# Side-chain changes in a minibinder against ThiS

The target is the bacterial thiamine biosynthesis protein ThiS.

Target sequence: MKILLNGVEKSFDFDSITIKDLTTLISIDRETIVAELNGEIVASEEFGNVTIKDGDKLELIRFVGGG

Starting minibinder sequence: SLGAELSFLTRRQRGFLLRYGRRQTEKFAEKKLREGEEFGRGNLEELKEEFVREFRRAFPHIATEEIVRAAVRELERAAEEYLRQ

Here is the predicted structure of the unmutated complex.
Amino acid sequence: MKILLNGVEKSFDFDSITIKDLTTLISIDRETIVAELNGEIVASEEFGNVTIKDGDKLELIRFVGGG
Amino acid sequence: SLGAELSFLTRRQRGFLLRYGRRQTEKFAEKKLREGEEFGRGNLEELKEEFVREFRRAFPHIATEEIVRAAVRELERAAEEYLRQ
């Protein structure tokens, strides 16, 4: 699988993955981000149901609160 | 250069909030049409109330009062754009 992640090409040894499992794999704290997959905004509760596949464009935008 | 505009959000974060506001405005307007109604300025308070509930549901981990207020500001911009078309 090959995708654009925040504008950078990334390759993985599997054909698809959920947003939830990808964030775990790359060690990103899901509690601090929002996601857009191919321009479509993904609610946090849908991260486990929305699948990323070859050629997809994923934007992860960090919203950090306080210190 | 407004202080509130520069308080804590980046350009990417504000861009996301505006895009979300646009989508939610369109969904609300489509719902009104399906109900046999028109979306207009008389619906803005209902739109904001529904938006805040949906924002807190969709993004519970970032829905602080400060971020929700910023999201509502971007929603107001999105609604204004929609009403002018």

The structures and binding effects described here are computed predictions, best read as plausible estimates, and none has been measured.

## 1. Q13->M/R23->E/F59->P

The variant Q13->M/R23->E/F59->P is predicted to diminish binding sharply, and it cannot be placed reliably on the target. In the starting binder, Q13 hydrogen-bonds to the backbone of target R62, R23 forms a salt bridge with target E40, and loop residue F59 lies against target V34 and I41. Methionine cannot replace that hydrogen bond, glutamate reverses the charge, and proline removes the aromatic ring. Any of these could contribute.

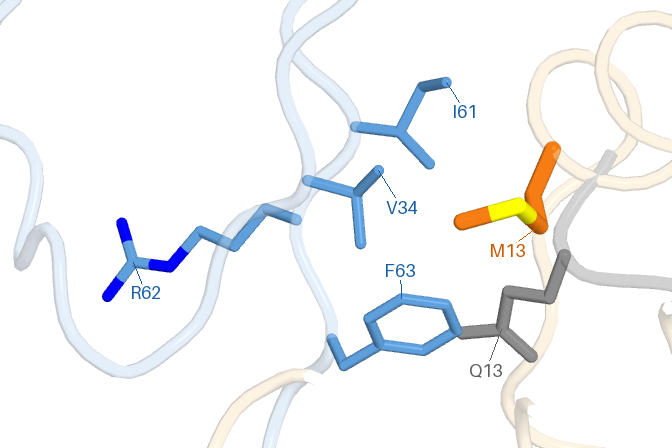
Q13->M near target V34, I61, R62 and F63, with the old side chain gray, the new one orange and target residues blue. Throughout, dashed lines are the polar contacts of just the one model drawn; the discussion ignores those that don't recur across predictions.

## 2. A58->G/I62->L

A large drop in binding is predicted for A58->G/I62->L, again without a dependable bound structure. Binder A58, in helix 3, touches target A43 and hydrogen-bonds through its backbone to target S44, while binder loop residue I62 meets target F63. Glycine may loosen the helix and leucine may fit differently, but their effects cannot be separated.

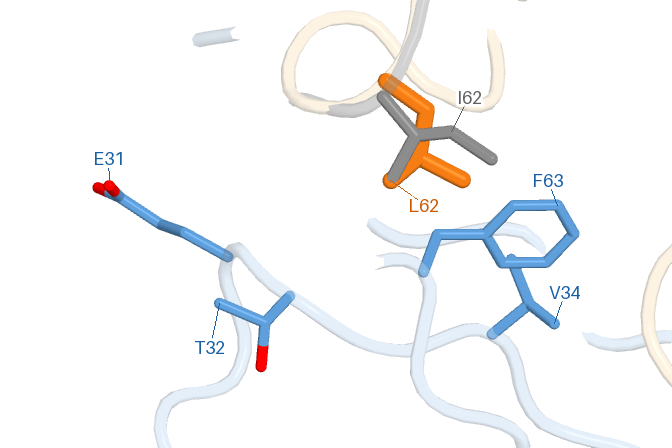
I62->L with target E31, T32, V34 and F63.

## 3. F16->E/Y20->F/P60->S

Combining F16->E/Y20->F/P60->S is predicted to diminish binding greatly and leaves the binder's position uncertain. From helix 2, binder F16 normally covers target V34, E36, I41, I61 and F63. Binder Y20 rests on target I41, and binder P60 only grazes target S44. A glutamate on this mostly nonpolar patch, beside an acidic residue, is a plausible but untested cause.

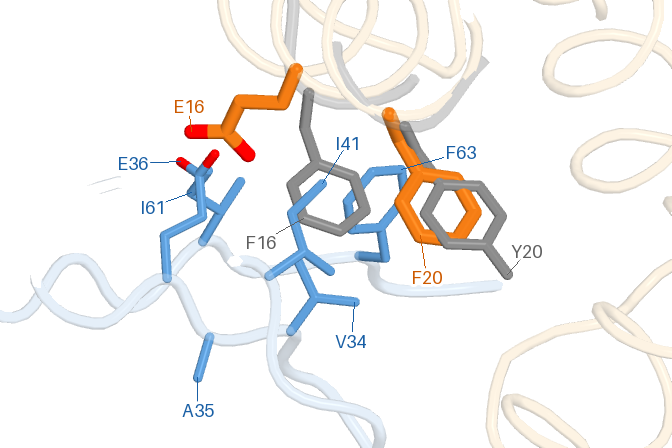
F16->E/Y20->F laid onto the earlier design's pose, with target V34, E36, I41, I61 and F63.

## 4. L17->M

On its own, L17->M is predicted to diminish binding. Both side chains reach from binder helix 2 to target F63, so the contacts do not explain the difference. Leucine's compact, less flexible shape may suit the ring better.

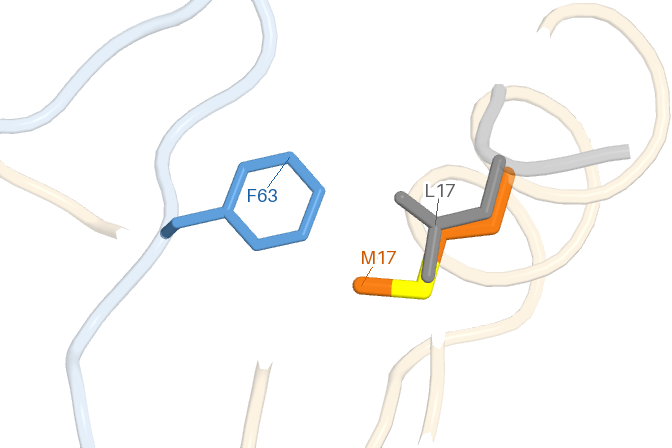
L17->M beside target F63.

## 5. H61->L

Predicted binding also falls with H61->L. This binder loop position still touches target E31, and binder I62 gains contact with target T32, but binder A58 loses a backbone hydrogen bond to target S44. A nonpolar side chain may be a poorer neighbor for the glutamate and may shift the loop.

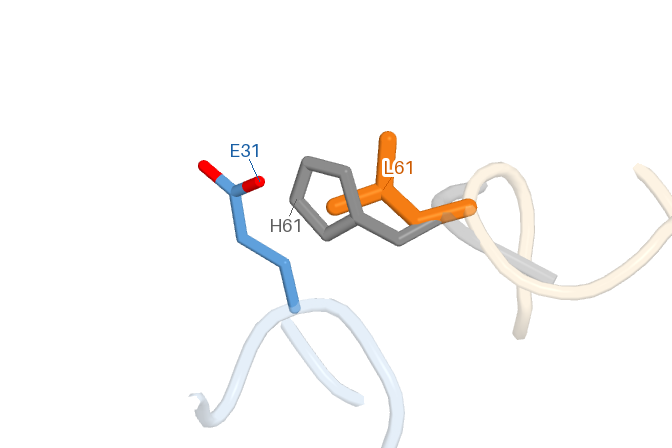
H61->L beside target E31.

## 6. R19->K

The change R19->K is predicted to boost binding. In binder helix 2, lysine keeps arginine's salt bridge with target E36, adds a hydrogen bond to the backbone of target G39, and lays its carbon chain against target I41. Its smaller charged tip seems to fit this spot better. This variant becomes the best design so far.

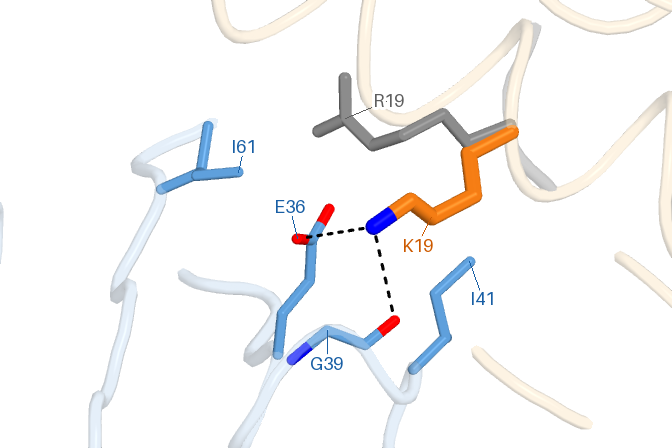
R19->K with target E36, G39, I41 and I61.

## 7. F16->V/K19->A/R23->L

Against the K19 design, F16->V/K19->A/R23->L is predicted to diminish binding substantially. Binder V16 still meets target I41, I61 and F63 but no longer reaches V34 or E36. Binder A19 gives up lysine's salt bridge and hydrogen bond. Binder R23, by now only brushing target I41, has little to lose. The shortened side chains at 16 and 19 are the likelier causes, though neither is isolated.

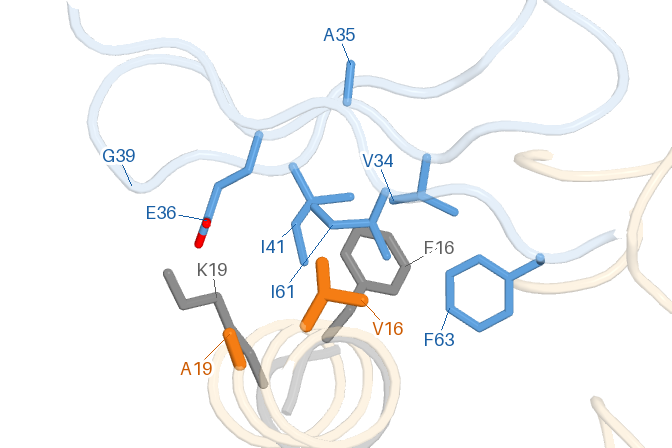
F16->V/K19->A with target V34, E36, G39, I41, I61 and F63.

## 8. L17->I/Y20->I

With L17->I/Y20->I, predicted binding drops steeply. The new binder residues keep their respective partners, target F63 and I41, but binder K19 loses its hydrogen bond to target G39. Isoleucine branches close to the backbone, so these changes may alter how helix 2 sits even while the same hydrophobic partners remain.

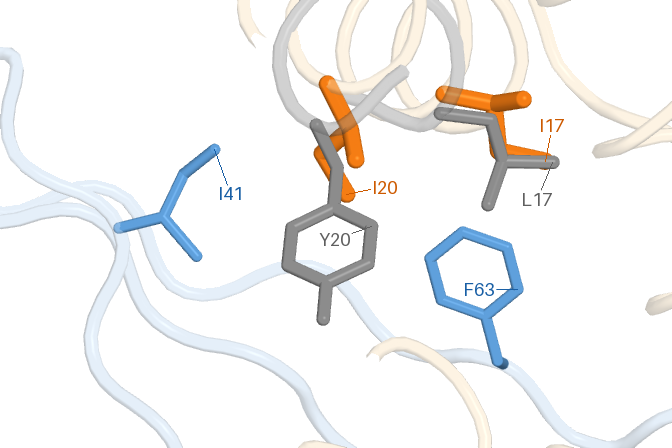
L17->I/Y20->I with target I41 and F63.

## 9. H61->R

H61->R is expected to diminish binding. Yet the arginine forms a salt bridge with target E31, binder L9 and I62 reach target F63 and T32 respectively, and binder R12 gains a hydrogen bond to the backbone of target L60. These gains do not explain the result. Since leucine also fares worse here, histidine's particular shape may matter more than charge pairing.

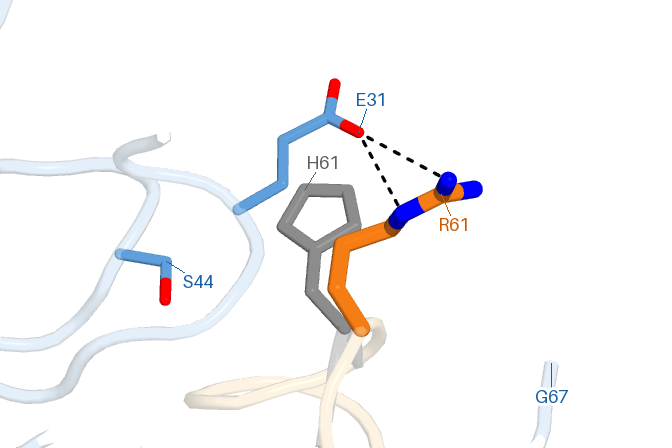
H61->R with target E31, S44 and G67.

## 10. A58->L/H61->Y

The pair A58->L/H61->Y is predicted to diminish binding markedly. Binder Y61 keeps contact with target E31, but position 58 loses its backbone hydrogen bonding to target S44 and only skims A43, S44 and E45. The added bulk at either site may hold the end of binder helix 3 away from the target.

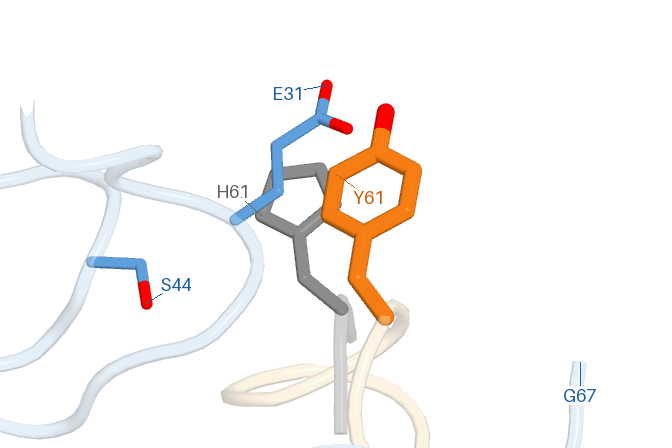
H61->Y with target E31, S44 and G67.

## 11. R12->I/F16->W/P60->L

A severe loss of binding is predicted for R12->I/F16->W/P60->L, and no trustworthy complex emerges. In helix 2, binder R12 normally pairs with target E59 and lies along target I61. Isoleucine cannot form that salt bridge, tryptophan may crowd the patch that F16 fills, and replacing P60 may relax the binder's loop. Their individual shares are unknown.

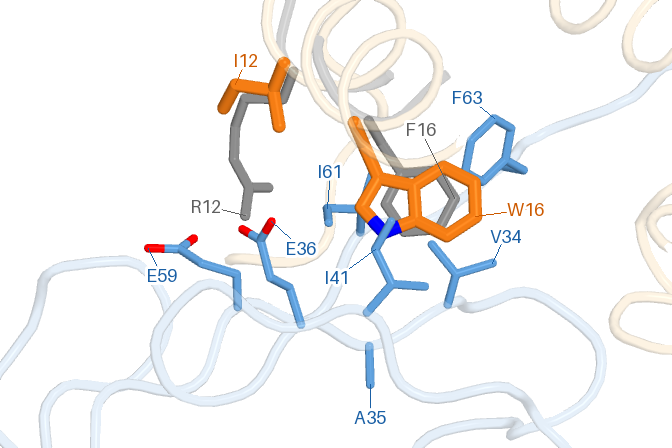
R12->I/F16->W with target V34, E36, I41, E59, I61 and F63.

## 12. Y20->F/L44->I

Together, Y20->F/L44->I are predicted to boost binding. Binder F20 rests on target I41 as tyrosine did, a nonpolar contact that needs no hydroxyl. Binder position 44, in helix 3, stays off the target before and after. Elsewhere, binder R12 gains a hydrogen bond to the backbone of target L60, and binder K19 lies more closely against target E36. Neither change can be credited alone, and both carry forward with K19 in the best design so far.

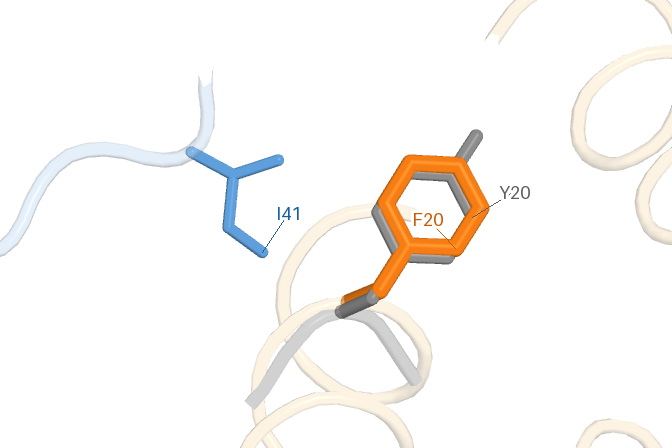
Y20->F beside target I41.

## 13. R12->Q/F16->Y/A58->S

The variant R12->Q/F16->Y/A58->S is predicted to diminish binding heavily. Binder Q12 touches target I61 but lacks arginine's salt bridge with target E59 and its hydrogen bonds to N6 and L60. Binder Y16 trades contact with target E36 for a hydrogen bond to the backbone of A35, and binder S58 keeps only part of the bonding to target S44. The new tyrosine bond apparently cannot offset the combined losses.

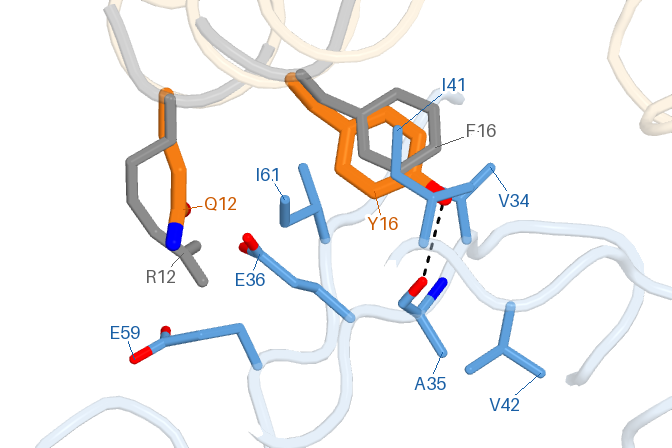
R12->Q/F16->Y with target V34, A35, E36, I41, E59 and I61.

## 14. R12->Y

Alone, R12->Y is enough for a large predicted fall in binding. The tyrosine makes only glancing contact with target I61, and the polar links to target N6, E59 and L60 disappear. This suggests that binder position 12 needs a long, positively charged side chain, which isoleucine and glutamine also fail to supply.

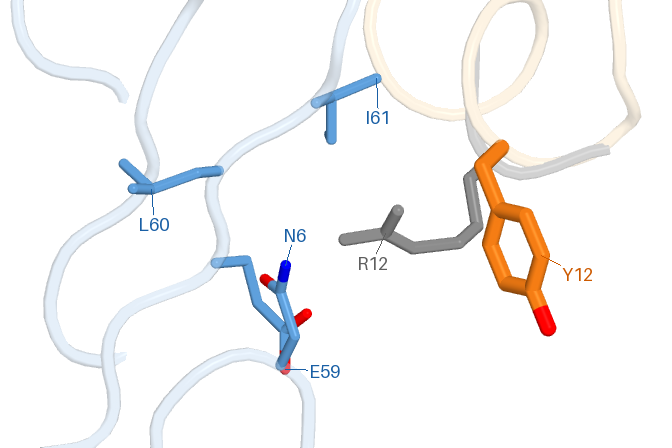
R12->Y with target N6, E59, L60 and I61.

## 15. F16->L

F16->L is predicted to diminish binding strongly. Leucine retains target V34, I41, I61 and F63 but loses E36. Binder R12 and R23 also lose their hydrogen bonds to the backbone of target L60 and I41, respectively. Hydrophobicity alone seems insufficient, and phenylalanine's broad, flat ring may set how the whole helix sits.

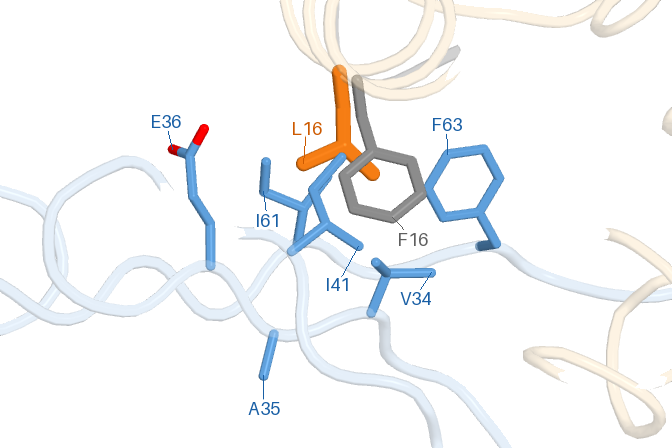
F16->L with target V34, E36, I41, I61 and F63.

## 16. G15->N/R23->I/E74->L

For G15->N/R23->I/E74->L, the prediction is a boost in binding. Binder positions 15, in helix 2, and 74, in helix 4, make no lasting target contact in either design. Binder I23 gives up arginine's hydrogen bond to the backbone of target I41 and only brushes that residue, while binder K19 loses some close contact with target E36.

The contacts therefore do not explain the gain. Replacing a flexible glycine could steady helix 2, but no change is isolated. All three join K19, F20 and I44 in the best design so far.

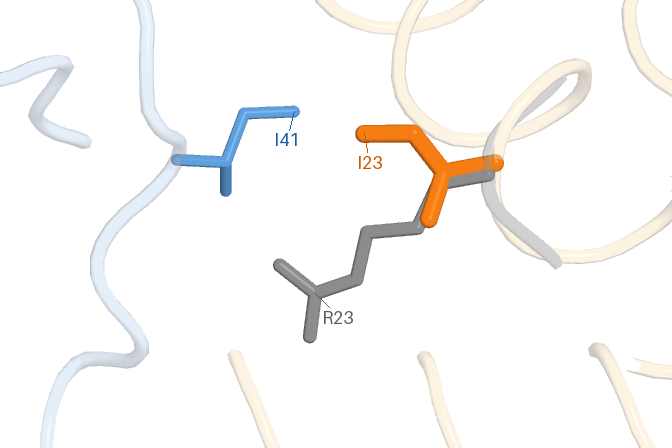
R23->I beside target I41.

## 17. F16->M/A58->L

Introducing F16->M/A58->L is predicted to diminish binding considerably. Binder M16 loses target E36 and F63, and binder R12 and K19 slip off target I61 and I41, respectively. Binder L58 preserves the contacts with target A43 and S44, so leucine does not always break them. The lost contacts point toward the missing ring at 16, although L58 may contribute.

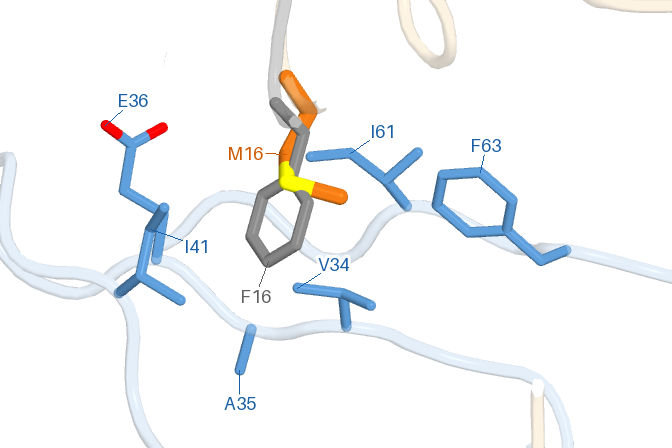
F16->M with target V34, E36, I41, I61 and F63.

## 18. F16->M/K19->A/F59->N

Binding is predicted to drop sharply with F16->M/K19->A/F59->N, and the bound arrangement is unresolved. The variant removes both binder rings that cover target V34 and I41, along with the lysine that holds target E36 and G39. A polar asparagine is probably ill suited to that hydrophobic surface, but its effect cannot be separated from the others.

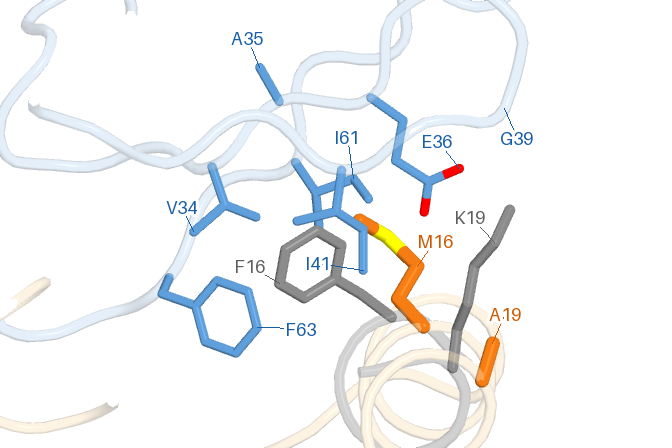
F16->M/K19->A laid onto the earlier design's pose, with target V34, E36, G39, I41, I61 and F63.

## 19. F16->H

The single change F16->H is predicted to diminish binding, though less severely than leucine did in an earlier design. Binder H16 keeps target V34, E36, I41 and I61 and adds a hydrogen bond to E36, but it loses F63. A flat ring may preserve part of the fit, while histidine's smaller size and polarity suit the patch less well.

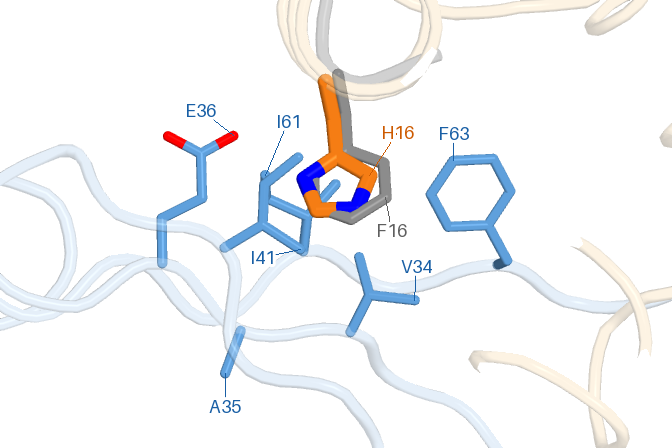
F16->H with target V34, E36, I41, I61 and F63.

## The final design and what ThiS favors

The best design overall is variant 16, which carries G15->N/R19->K/Y20->F/R23->I/L44->I/E74->L. It is predicted to bind far better than the starting design, with a confidently modelled interface.

Final sequence: SLGAELSFLTRRQRNFLLKFGRIQTEKFAEKKLREGEEFGRGNIEELKEEFVREFRRAFPHIATEEIVRAAVRLLERAAEEYLRQ

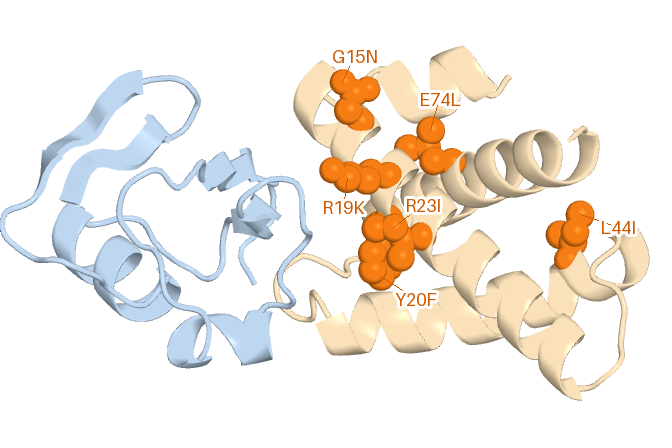
The final complex, with the target pale blue, the binder pale orange and side chains that differ from the start as orange spheres.

The predictions favor a binder that covers the hydrophobic strand surface at target V34, I41 and I61, together with nearby F63. Phenylalanine at binder position 16 is central, as every variant replacing it fares worse. Around it, binder F20 and F59 cover target I41, while L17, I62 and I67 meet target F63. Binder Q13 adds a hydrogen bond to the backbone of target R62. Of these surrounding positions, only 17 is tested alone, and it prefers leucine to methionine.

At the acidic rim, the predictions favor arginine at binder 12 for target E59 and lysine at binder 19 for target E36 and the G39 backbone. Binder R57 pairs with target E45 but is never varied. Histidine is preferred at binder 61, beside target E31. Alanine is the safest choice at binder 58, whose backbone bonds to target S44, although its replacements all come with other changes.

The changes to avoid, on these predictions, are reshaping F16, removing the positive charge at 12 or 19, and swapping the residues around the binder's loop after helix 3. An added salt bridge or hydrogen bond does not ensure better predicted binding, and preserving the fit of the central side chains appears to matter more.